The binder covers a largely helical surface of a MADF domain-containing protein from Araneus ventricosus, where aromatic and aliphatic side chains lie among charged residues and adjoining loops. It is a minibinder of 64 residues in three helices. All structures and changes in binding described here come from computation, and none has been measured.

Target sequence: MACKFDVTVLCELVEARPCLWDKRSASYKNEVVRERSWEEIFTFLDDEYDAKTSSEKKETGEKIMNKWTNIRDAFIRSLKSKSGQAAKKKLHLS

Starting binder sequence: PPKELSEEEISELIREAFKEFLRLLKKNEGLDPPEVAAAFKPRLREEFPELFEAIEKAEEEEKQ

This is the structural model for those sequences.
Amino acid sequence: MACKFDVTVLCELVEARPCLWDKRSASYKNEVVRERSWEEIFTFLDDEYDAKTSSEKKETGEKIMNKWTNIRDAFIRSLKSKSGQAAKKKLHLS
Amino acid sequence: PPKELSEEEISELIREAFKEFLRLLKKNEGLDPPEVAAAFKPRLREEFPELFEAIEKAEEEEKQ
Repeated sequence: MACKFDVTVLCELVEARPCLWDKRSASYKNEVVRERSWEEIFTFLDDEYDAKTSSEKKETGEKIMNKWTNIRDAFIRSLKSKSGQAAKKKLHLS
Repeated sequence: PPKELSEEEISELIREAFKEFLRLLKKNEGLDPPEVAAAFKPRLREEFPELFEAIEKAEEEEKQ
């Protein structure tokens, strides 16, 4: 059910929190700042988050963070200069 | 026209490219991230050519 949260809103929330994506940010590796930032996002995207059990909070958080990871991974993949053809040719030696 | 970018210049370009990727994702509500990534790839080559070249060079070095 957490998959029904608005991806556009998720992106805006993360963009506002550089510690989650900007490696140049001083807070990028600060676990306390990152955890607080994620908790704010979870609470914003899921009105019932604060009332959930610890297990339900973990599930909600994992779904939201997994969605973000997919977005970030897609961006990282888009940064690769070559299509799969160059890598396919190198692996052609099978 | 620098051939090699400093670490700071590369980081700055990555930040700008990520902001553009997020803008594209917002404009295309309902698209999955892989679909947005496919649309972004040509933009990376056109709008961020120095970053594209730096990534290509780094990928070749990692294969070594």

In the starting model, binder helix 1 sets Phe18 against target Trp68 and Phe75, and its Arg15 pairs with target Asp22. Helix 2 lies along target Ile71, Ala74, Phe75 and Leu79, and helix 3 reaches target Leu79 and Ser81. Each step makes one or more swaps in the parent, the best binder so far, and is judged against it.

The first step, E59I in helix 3, is predicted to destabilize the complex. In the parent, Glu59 hydrogen-bonds to target Ser81, including its backbone, whereas the variant cannot be placed on the target with confidence. An isoleucine side chain cannot form such bonds, which suggests that a polar anchor is lost.

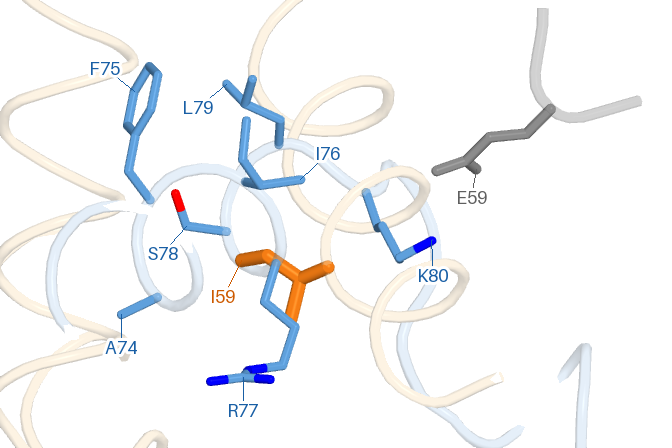
E59I, with the variant laid onto the parent's pose, showing the old side chain in gray, the new one in orange and target residues Ala74 to Lys80 in blue. Each close-up shows one of several predicted models, with close polar atoms joined by dashes; the text follows the consensus of the predictions, so the two can differ.

K19L, in helix 1, is predicted to stabilize the complex and is carried forward. Lys19 has no lasting contact with the target, but leucine rests against target Glu15 and Trp21, probably burying more nonpolar surface. Elsewhere, binder Glu12 gains a salt bridge to target Arg24, and binder Ile55 meets target Leu91.

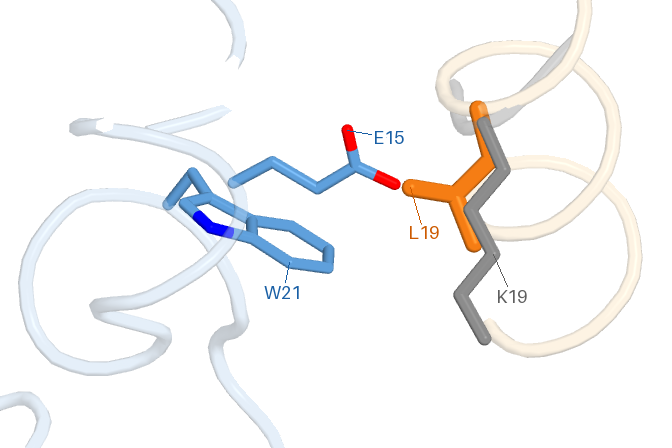
K19L beside target Glu15 and Trp21.

With K63A in helix 3, predicted stability is essentially unchanged. Neither lysine nor alanine engages the target steadily in these models, so the shorter side chain appears to have little to lose. The parent keeps Lys63.

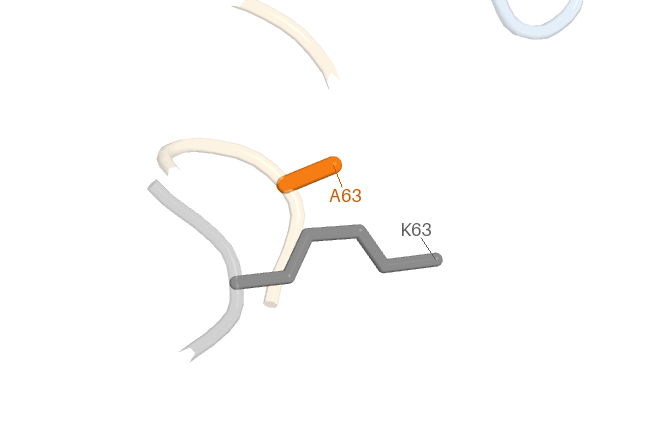
K63A, with the parent laid onto the variant's pose and no target residue near enough to draw.

The helix 1 swap E12P is predicted to destabilize the complex and is dropped. Binder Glu12 gives up its salt bridge to target Arg24, proline makes no steady contact in return, and binder Ile55 leaves target Leu91. Proline also lacks the amide hydrogen that a helix uses, so backbone strain may add to the cost of removing the charge.

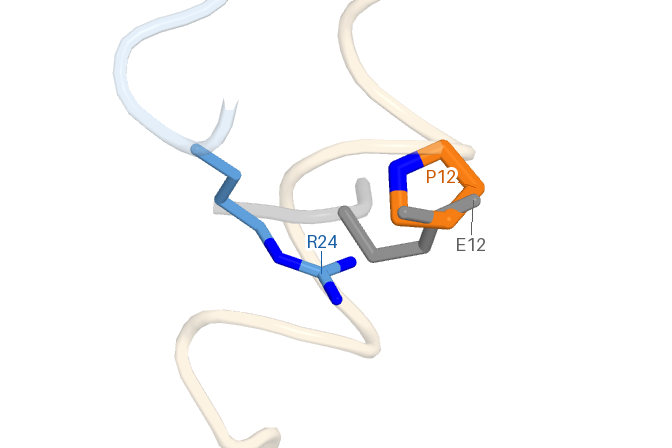
E12P and target Arg24.

Together, P34D in helix 2 and F52M in helix 3 are predicted to stabilize the complex, and both enter the parent. Pro34 only grazes target Ala74 and Arg77, while Asp34 forms a salt bridge with that arginine. Met52 brushes target Leu79, where the parent's Phe52 has no steady partner. Binder Leu44 also gains target Ser78, and binder Ile55 loses target Leu91. The new charge pair is a plausible contributor, but neither swap is tested alone.

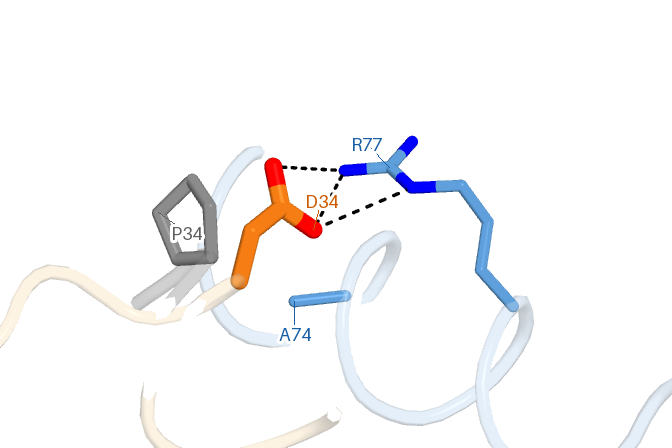
P34D with target Ala74 and Arg77.

Next comes L22F in helix 1, which is predicted to destabilize the complex. Leu22 sits against target Trp68, and phenylalanine extends this to target Cys11, Val14 and Glu15. Its neighbours lose contacts, however: binder Leu25 parts from target Ile71, binder Lys26 from target Cys11, and binder Glu29 no longer hydrogen-bonds to target Thr8. The larger ring may wedge this end of the helix away from the surface. Leu22 stays.

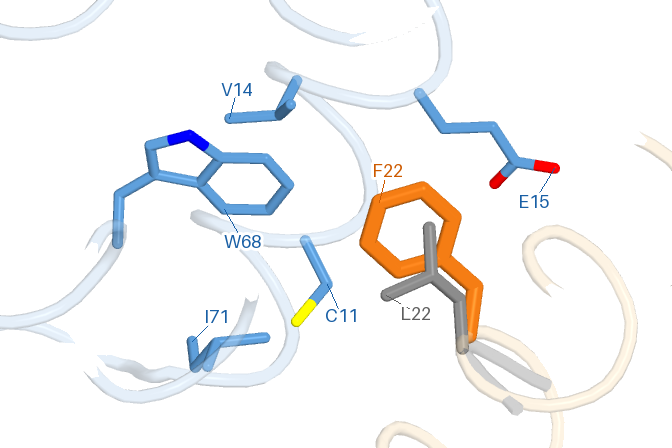
L22F among target Cys11, Val14, Glu15, Trp68 and Ile71.

For F18Q, also in helix 1, the prediction is a destabilized complex. Phe18 nestles among target Trp21, Trp68 and Phe75, while glutamine reaches only Phe75. Binder Leu22 picks up target Glu15, and binder Lys26 loses target Glu12. A polar amide seems a poor substitute for a ring in this aromatic cluster, and the parent retains Phe18.

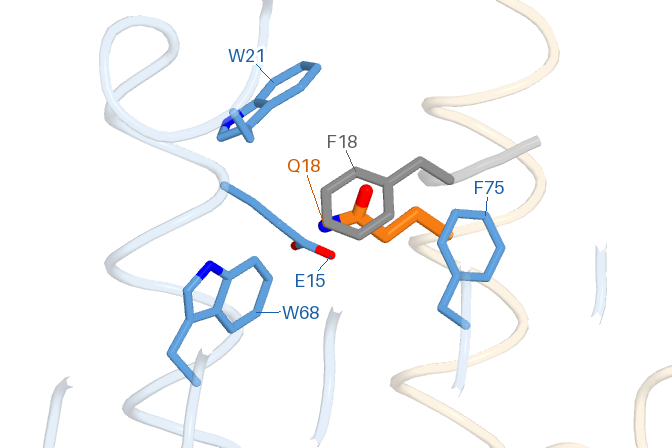
F18Q with target Glu15, Trp21, Trp68 and Phe75.

A step combining A37L and K41E in helix 2 with E59L in helix 3 is predicted to destabilize the complex severely, and all are discarded. In the parent, Ala37 fits against target Ala74, Lys41 hydrogen-bonds to the backbone of target Lys80, and Glu59 bonds to target Ser81. The variant yields no reliable binding arrangement. Crowding at position 37 and the loss of either polar link could all contribute, but their shares cannot be separated.

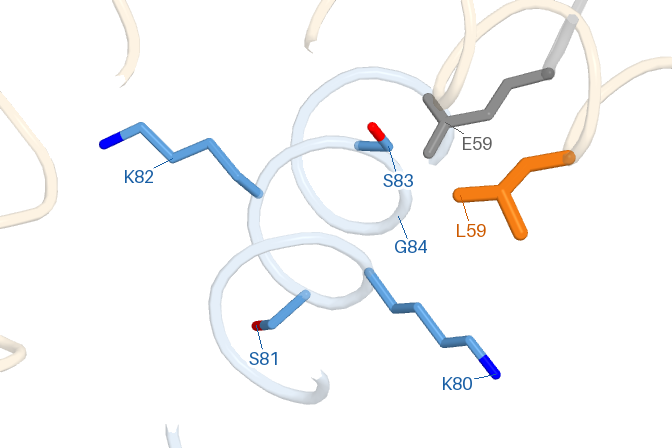
E59L near target residues Lys80 to Gly84.

L25V, in helix 1, is predicted to stabilize the complex and gives a new parent. Leu25 lies against target Cys11 and Ile71, whereas valine only skims these and target Val7. Meanwhile binder Phe21 gains target Ile71, and binder Pro33 gains target Asn70. The benefit may be indirect, with a smaller side chain letting its neighbours settle closer.

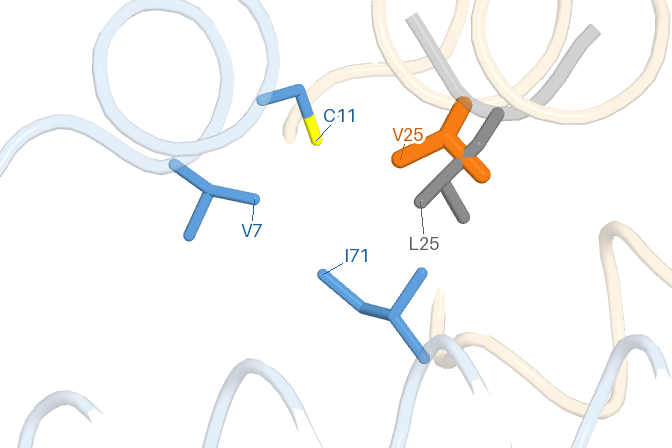
L25V facing target Val7, Cys11 and Ile71.

In helix 2, L44F is predicted to destabilize the complex and is not kept. Leucine contacts target Ser78 and Leu79, but phenylalanine holds only Leu79. The flat, rigid ring probably follows this surface less well than a branched aliphatic chain.

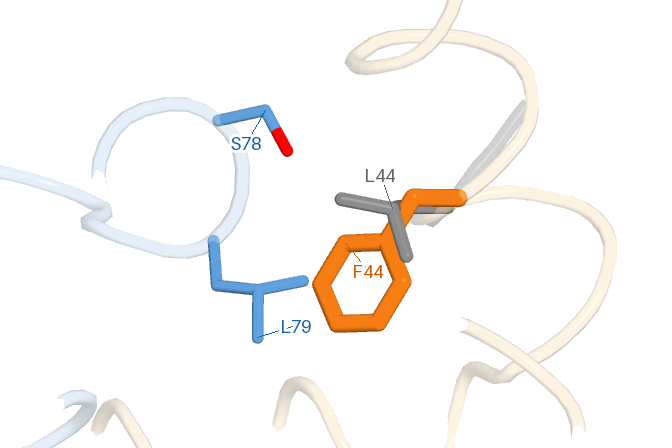
L44F next to target Ser78 and Leu79.

A further swap at position 18, F18V, is predicted to destabilize the complex. Valine keeps target Trp21 and Phe75 but falls short of Trp68, while binder Leu22 gains target Cys11. Glutamine misses the same tryptophan, so the position appears to need reach as well as nonpolar character. Phe18 remains.

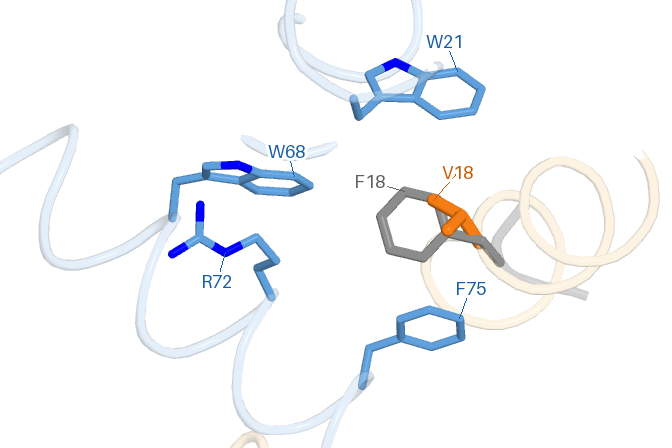
F18V with target Trp21, Trp68, Arg72 and Phe75.

E56A, in helix 3, is predicted to be neutral and is not adopted. Glutamate and alanine both make only glancing contact with target Ser81, and added packing between binder Arg15 and target Asp22 brings no clear benefit. Glu56 thus seems less important than Glu59, though both lie by the same serine.

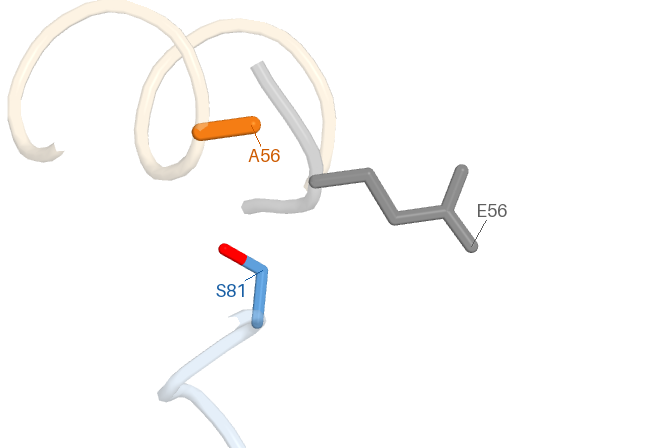
E56A beside target Ser81.

Pairing L19F in helix 1 with E56Q in helix 3 is predicted to destabilize the complex, so the parent stands. Phe19 meets target Glu15 and Trp21 as leucine does, and Gln56 loses the faint contact with target Ser81. Nearby, binder Phe18 leaves target Trp21, and the salt bridges from binder Glu12 and Arg15 to target Arg24 and Asp22, respectively, disappear. Binder Glu8 pairs with target Arg24 instead, and binder Leu22 gains target Glu15. These shifts suggest crowding around Trp21, although the step does not isolate L19F.

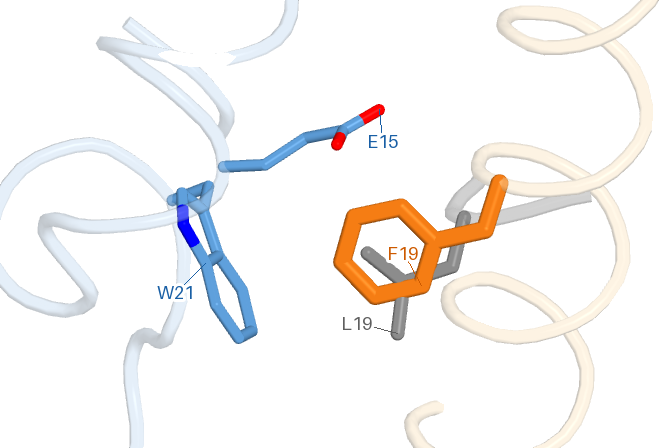
L19F against target Glu15 and Trp21.

The loop swaps P2L and E29P, made with E61A in helix 3, are predicted to stabilize the complex, and all are carried forward. Positions 2 and 61 have no steady target contact before or after. Glu29 touches and hydrogen-bonds to target Thr8 but sits near the like charge of target Asp6, while Pro29 lightly brushes target Val7 and Thr8. Relief of repulsion may outweigh the lost bond, though the other swaps could also act through the binder's own fold.

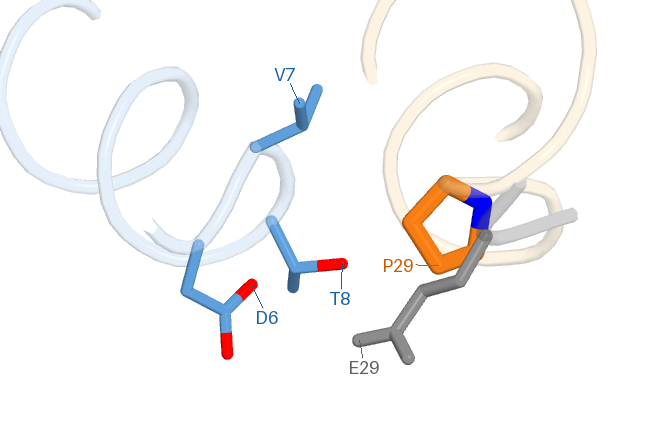
E29P near target Asp6, Val7 and Thr8.

When F18M and V25L in helix 1 accompany K63Q in helix 3, the complex is predicted to be destabilized, and none is kept. Met18 retains target Trp21 and Phe75 but loses Trp68, and Leu25 retains target Ile71 but loses Cys11. Gln63 removes a like charge near target Lys82 and makes no steady contact. Binder Lys26 also loses its backbone hydrogen bond to target Thr8, and binder Pro33 leaves target Asn70. The result agrees with the single swaps at positions 18 and 25, without singling out either.

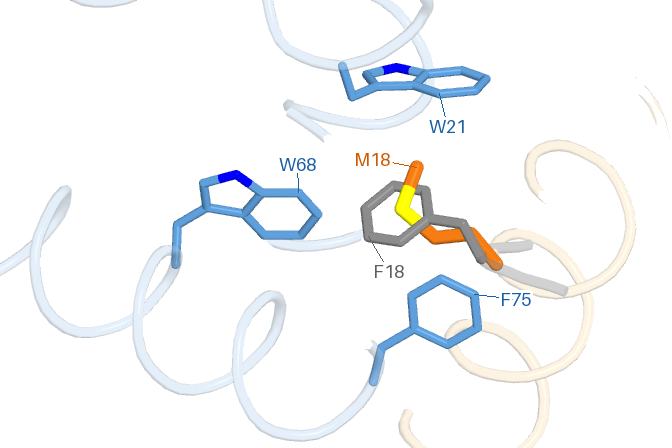
F18M among target Trp21, Trp68 and Phe75.

A54S, in helix 3, leaves predicted stability about the same, and Ala54 stays. Neither side chain holds a target contact, so the added hydroxyl apparently has no partner across the interface.

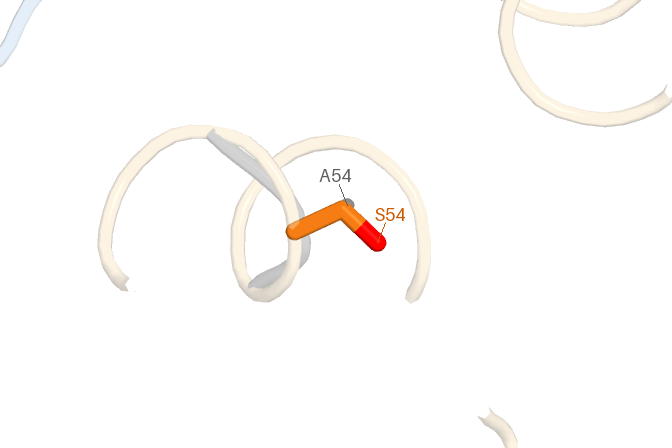
A54S, with no target residue close enough to draw.

The best design carries P2L, K19L, L25V, E29P, P34D, F52M and E61A. It is predicted to form a far more stable complex than the starting binder, and its interface is modelled with confidence.

Final binder sequence: PLKELSEEEISELIREAFLEFLRLVKKNPGLDPDEVAAAFKPRLREEFPELMEAIEKAEEAEKQ

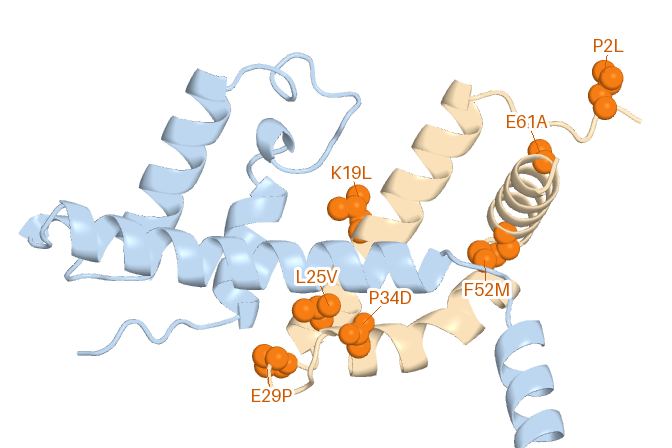
The whole final complex, with the target in pale blue, the binder in pale orange and side chains that differ from the start as orange spheres.

Against this target, the predictions favor a closely fitted nonpolar centre on helix 1. Binder position 18 does best with phenylalanine, which spans target Trp21, Trp68 and Phe75 as glutamine, valine and methionine do not. Around it, aliphatic side chains of moderate size are preferred: Leu19 on target Trp21, Leu22 on target Trp68 and Val25 on target Cys11 and Ile71, with Leu44 of helix 2 on target Ser78 and Leu79. Binder Phe21 and Phe40 also cover target Phe75, though neither is varied.

At the rim, the predictions favor complementary polar groups: binder Arg15 opposite target Asp22, Asp34 opposite target Arg77, and Lys41 and Glu59 hydrogen-bonding to the target loop at Lys80 and Ser81. An uncharged residue at binder position 29, near target Asp6, may help, but among these rim positions only 59 is tested alone. The models argue against proline at binder position 12, nonpolar replacements for Glu59, and phenylalanine at positions 22, 44 and probably 19. A side chain that touches more of the target is not necessarily favored if its neighbours lose their contacts.